A tryptophan on a strand, with a stretch of nonpolar residues and several arginines for company, marks the binding site on the target, ribonuclease VapC from Actinomycetota.

Target sequence: MIVVDASAIANMLVYADGRGRKARAIMGRDTEWAAPEHWKAEVFSVLRGLVLGGKLTHDHGAGALSRIPRLGVDHVSLDPLLPRMWQLRSAVSGYHAAYVALAEARDLTLVTADARLARAAARYCRIELAS

The binder is a 94-residue minibinder that meets the target mainly through its third helix.

Starting sequence: SSERFKGMTQKQRAEKKKQIIKEFKKAYKLFKKDFGGIKESNEDYDYLKENAKEADANYKKIDKIDDLDKLHKILRRMQFLSIEAELSLEQQNS

All structures and binding effects described here are computed, with none measured in the laboratory. Each variant is compared with the parent sequence, the best design so far, and its mutation is carried forward only if it ranks better.

## Variant 1: R77H

Q: What happens when R77H puts histidine on the binder's third helix?

A: The mutation is predicted to be tolerated. Arg77 hydrogen-bonds to the backbone of target Gly28, whereas histidine only grazes target Thr31, so that bond appears dispensable.

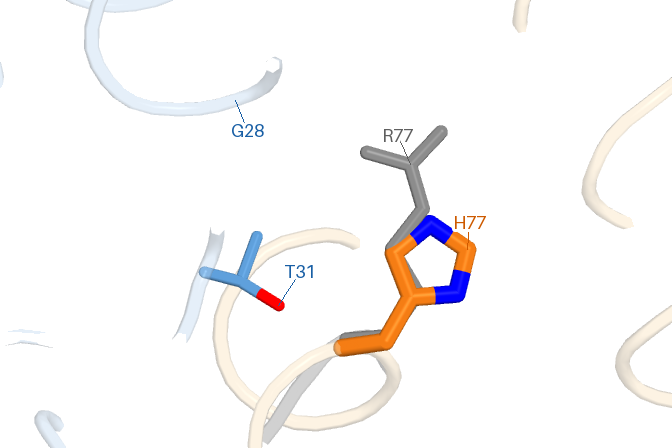
R77H beside target Gly28 and Thr31, with the old side chain gray, the new one orange and target residues blue. Throughout, dashed lines are the polar contacts of just the one model drawn; the text goes by what most predictions agree on, which may be fewer bonds.

## Variant 2: L87F

Q: How does an aromatic ring fare farther along that helix, in L87F?

A: This variant is predicted to bind more tightly and becomes the parent sequence. Leu87 rests against target Arg24 and Arg67. Phenylalanine keeps both and also reaches target Leu13, Val14, Tyr15 and Ala16, probably burying more nonpolar surface.

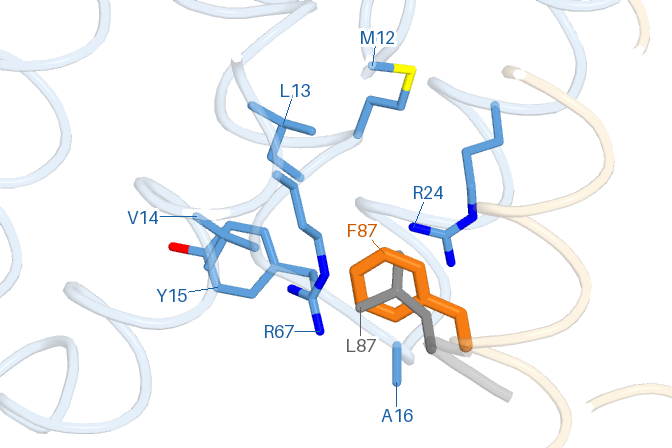
L87F with target Met12 through Ala16, Arg24 and Arg67.

## Variant 3: D44N

Q: D44N removes a charge from the binder's second helix. What follows?

A: It is predicted to weaken binding. Asp44 forms a salt bridge with target Arg21, while asparagine finds no lasting partner, and binder Gln91 also loses its hydrogen bond to Arg21. The charge seems useful in this parent sequence.

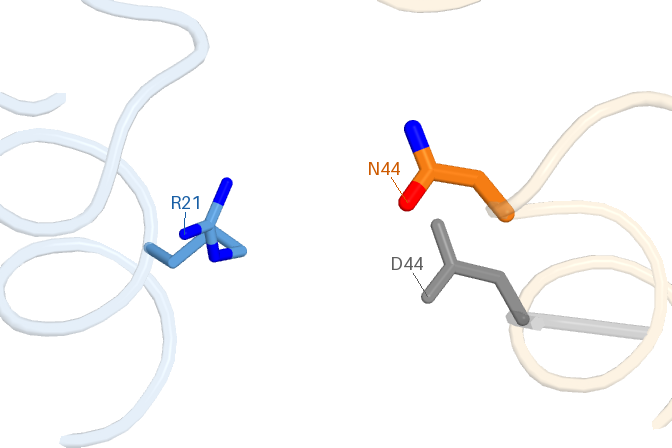
D44N beside target Arg21.

## Variant 4: F87I

Q: What does F87I do by exchanging the ring for a branched side chain?

A: Predicted binding is about unchanged, so Phe87 stays. Isoleucine gives up target Val14 and Tyr15 but still meets Leu13, Ala16, Arg24 and Arg67. Reaching Leu13 and Ala16, which leucine misses, may matter more than aromaticity.

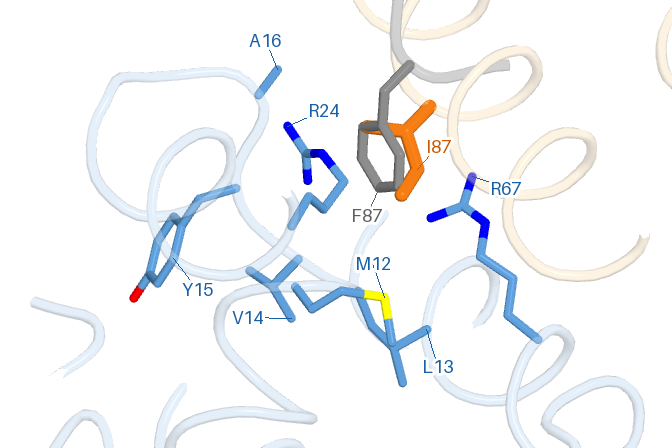
F87I with target Met12 through Ala16, Arg24 and Arg67.

## Variant 5: Q79E

Q: Does adding a negative charge to the third helix with Q79E matter?

A: The variant ranks about the same. Both glutamine and glutamate merely brush target Rg70 and Gly72, and no salt bridge forms, which suggests a peripheral position.

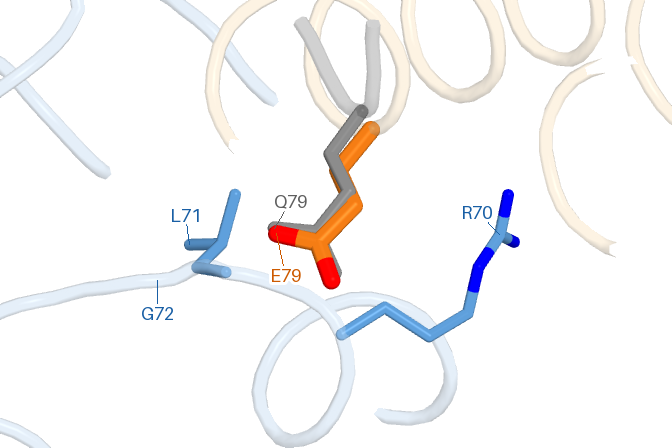
Q79E near target Arg70, Leu71 and Gly72.

## Variant 6: I83D

Q: I83D replaces a nonpolar side chain on the third helix with a short acid. How does it rank?

A: It ranks worse. Ile83 lies against target Arg70 and Leu71, while aspartate leaves Leu71 and hardly reaches Arg67 or Arg70. It is probably too short to replace the packing with a good charge pair.

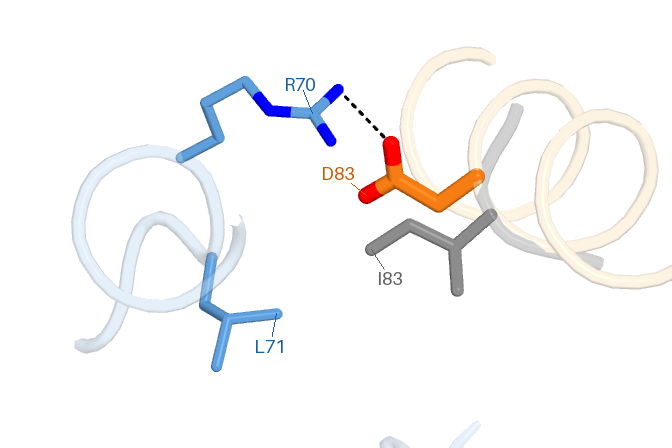
I83D beside target Arg70 and Leu71.

## Variant 7: F80L

Q: What if F80L puts a smaller nonpolar residue midway along the third helix?

A: The mutation is predicted to be severely damaging. Phe80 sits among target Arg24, Gly28, Thr31 and Trp33, whereas leucine contacts only Met12. Glycine has no side chain, so Gly28 plausibly leaves a hollow that the flat ring fills.

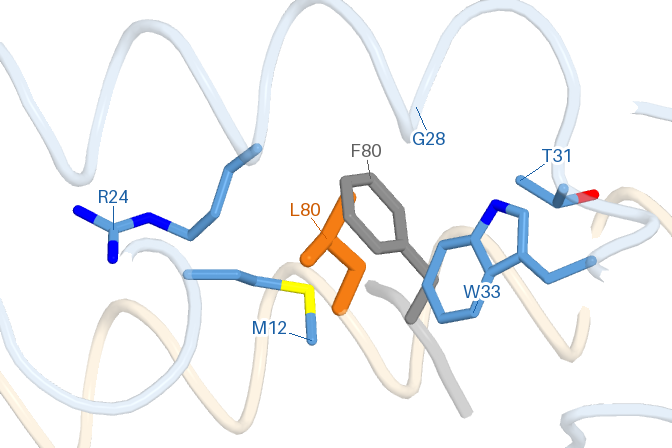
F80L with target Met12, Arg24, Gly28, Thr31 and Trp33.

## Variant 8: F87E

Q: How does the target respond when F87E swaps the ring for an acid?

A: The variant is predicted to bind more weakly. Glutamate gains a salt bridge with target Arg24 and keeps Leu13 and Arg67, but leaves Val14, Tyr15 and Ala16. The charge pair apparently cannot repay the lost nonpolar contact.

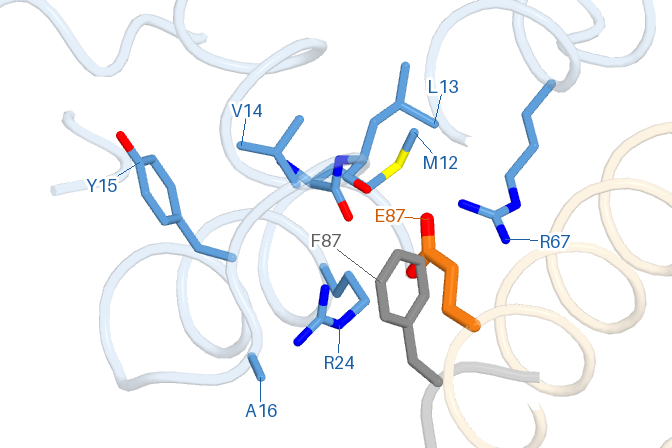
F87E with target Met12 through Ala16, Arg24 and Arg67.

## Variant 9: E86N

Q: E86N turns an acid on the third helix into a shorter, neutral amide. What is the effect?

A: It is predicted to be advantageous and joins L87F in the parent sequence. Glu86 forms salt bridges with target Arg67 and Arg70; asparagine lies against both and hydrogen-bonds to Arg67.

Elsewhere, binder Asp34 pairs with target Arg70 and binder His72 hydrogen-bonds to target Glu32 and Asp74, while binder Glu43 and Asp44 lose their bridges to target Arg21. The benefit may come partly from this wider rearrangement.

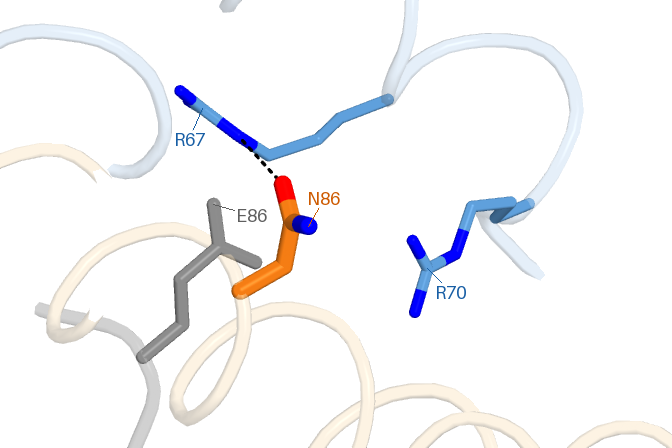
E86N beside target Arg67 and Arg70.

## Variant 10: F87Q

Q: What comes of F87Q, which introduces a polar but uncharged side chain?

A: It ranks worse than the new parent sequence. Glutamine hydrogen-bonds to the backbone of target Met12 and Leu13, yet of the ring's packing partners it keeps only Arg67. Again, polar bonds seem a poor trade for nonpolar coverage here.

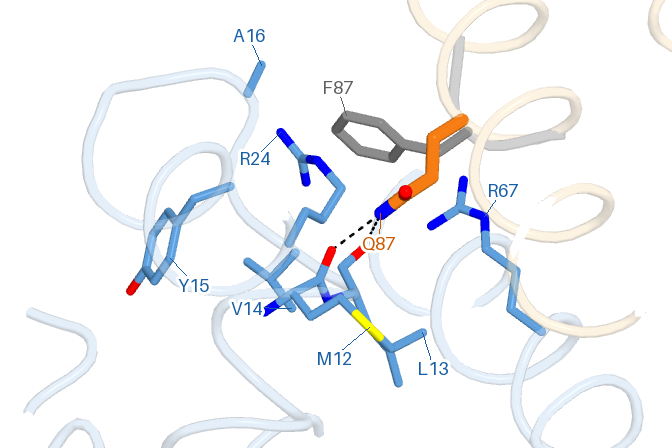
F87Q with target Met12 through Ala16, Arg24 and Arg67.

## Variant 11: F80V

Q: How does a compact, branched residue do in F80V?

A: This variant is predicted to bind far more weakly. Valine still touches target Trp33 but loses Arg24, Gly28 and Thr31. Together with F80L, this suggests that the position needs size and shape as well as nonpolar character.

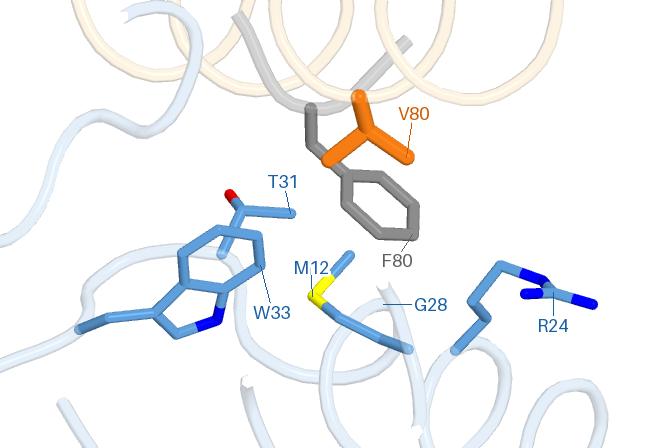
F80V with target Met12, Arg24, Gly28, Thr31 and Trp33.

## Variant 12: R76N

Q: What happens when R76N shortens and neutralizes a side chain on the third helix?

A: The change is predicted to be damaging. Arg76 forms a salt bridge with target Asp74 and a hydrogen bond to the backbone of Gly72. Asparagine stays against Gly72 but makes neither bond, presumably for lack of charge and reach.

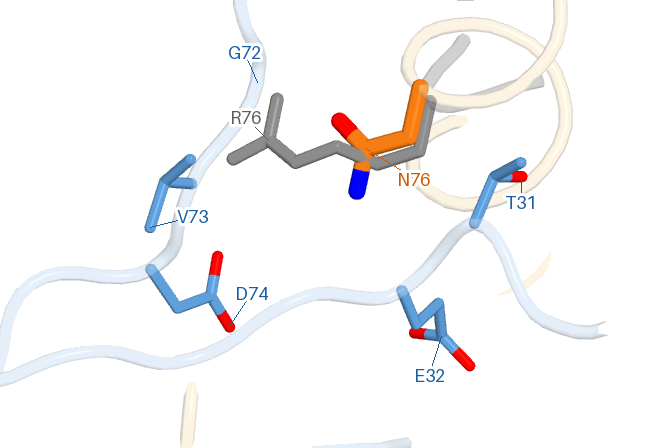
R76N with target Thr31, Glu32, Gly72, Val73 and Asp74.

## Variant 13: E84K

Q: E84K reverses a charge on the third helix. How does it fare?

A: The reversal is predicted to be tolerated. Glu84 leans on target Arg24 without a salt bridge. Lysine brings a like charge near that arginine, but may be flexible enough to limit the repulsion.

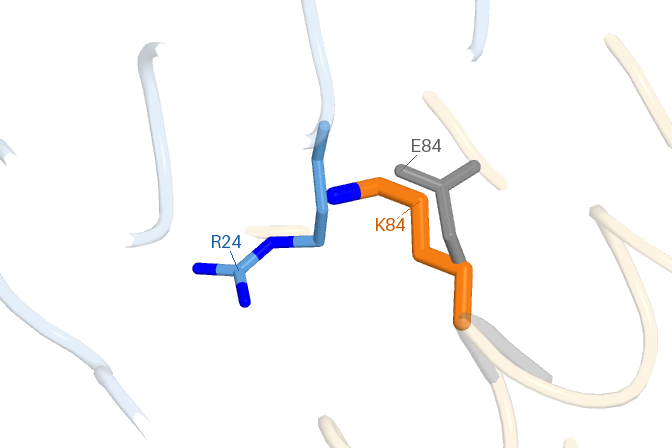
E84K beside target Arg24.

## Variant 14: E84Q

Q: And if E84Q makes the same position neutral?

A: The ranking holds steady. Glutamine makes only glancing contact with target Arg24, implying that glutamate's packing there contributes little.

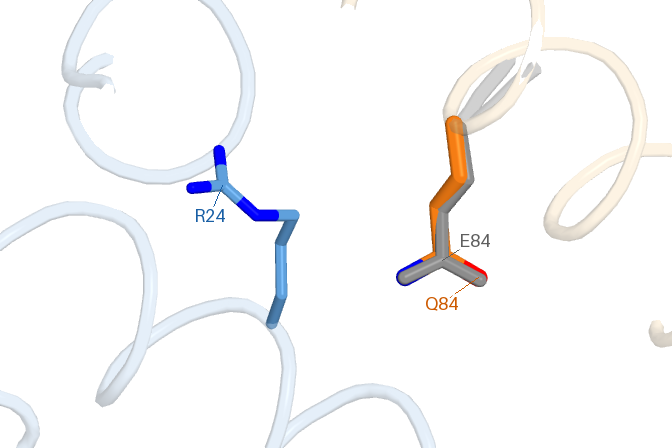
E84Q beside target Arg24.

## Variant 15: E84I

Q: Does a nonpolar residue, in E84I, behave differently?

A: It too leaves predicted binding about unchanged. Isoleucine rests on target Arg24 as glutamate does. The position appears indifferent to these chemistries, and Glu84 stays.

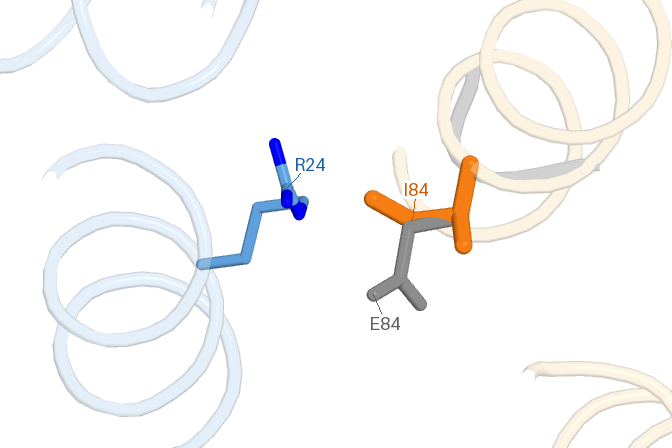
E84I beside target Arg24.

## Variant 16: Q91L

Q: What does Q91L do near the end of the third helix?

A: The variant ranks level with the parent sequence. Gln91 sits against target Ala16, which leucine scarcely meets, so the added nonpolar surface probably goes unused.

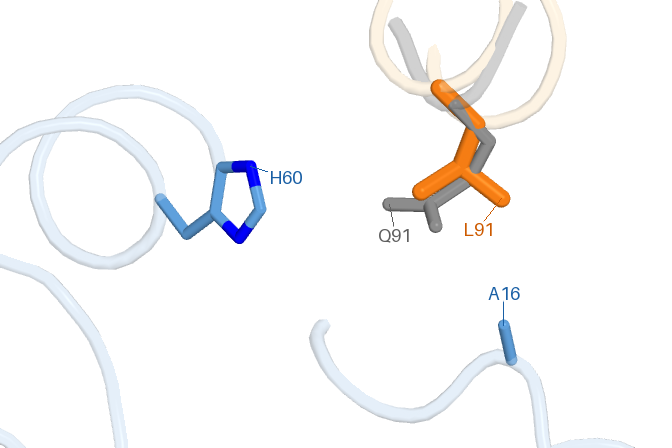
Q91L with target Ala16 and His60.

## Variant 17: I83E

Q: I83E brings in an acid one carbon longer than aspartate. What results?

A: It is predicted to be tolerated, and Ile83 stays. Glutamate loses isoleucine's contact with target Arg70 but keeps Arg67 and Leu71, adds Leu13 and forms a salt bridge with Arg67. Length likely explains the contrast with I83D, although the parent sequences also differ.

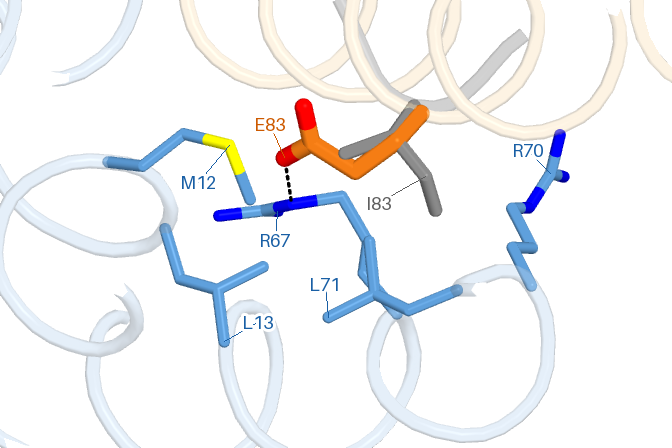
I83E with target Met12, Leu13, Arg67, Arg70 and Leu71.

## Variant 18: R77Q

Q: How does R77Q, a swap from a positive charge to an amide, compare?

A: It ranks about the same. Arg77 hydrogen-bonds to the backbone of target Gly28 and, through its own backbone, to Thr31. Glutamine only skims Thr31, so, as with R77H, the lost bonding seems to matter little.

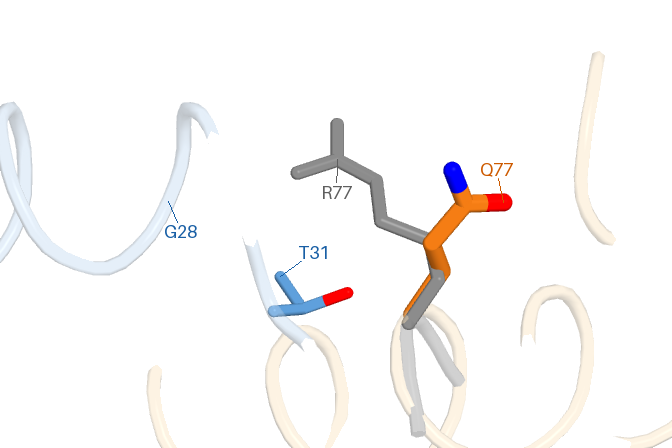
R77Q beside target Gly28 and Thr31.

## What the target wants

The best design overall carries L87F and E86N. It ranks far better than the start, and its interface is predicted with confidence.

Final sequence: SSERFKGMTQKQRAEKKKQIIKEFKKAYKLFKKDFGGIKESNEDYDYLKENAKEADANYKKIDKIDDLDKLHKILRRMQFLSIEANFSLEQQNS

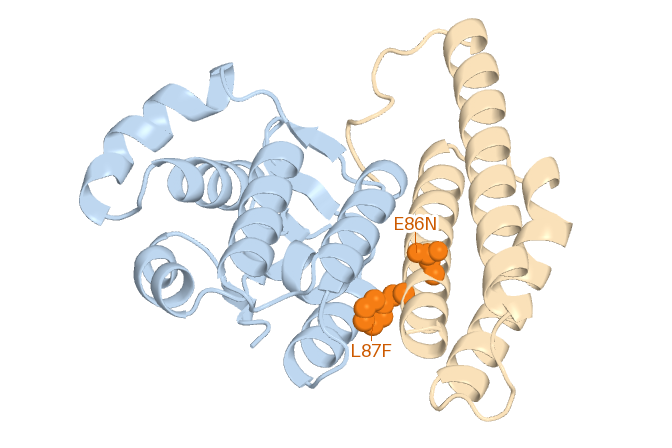
The final complex, with the target pale blue, the binder pale orange and the side chains from L87F and E86N as orange spheres.

Above all, the predictions favor phenylalanine at binder position 80, against target Gly28 and Trp33. At position 87 they favor a nonpolar side chain that reaches target Leu13 and Ala16, either phenylalanine or isoleucine. Position 83 appears to need enough reach to meet target Leu71, which isoleucine and glutamate both supply.

Around this core, they favor arginine at binder position 76, facing target Asp74, and asparagine over glutamate at 86, beside target Arg67 and Arg70. Aspartate is preferred to asparagine at 44, at least while it pairs with target Arg21. Binder positions 77, 79, 84 and 91 accept the substitutions tried.

The choices predicted to weaken binding are smaller aliphatic residues at 80, glutamate or glutamine at 87, aspartate at 83 and asparagine at 76 or 44. Despite the site's arginines, none of the added acids improves the ranking, so the predictions favor fitting the surface before adding charge.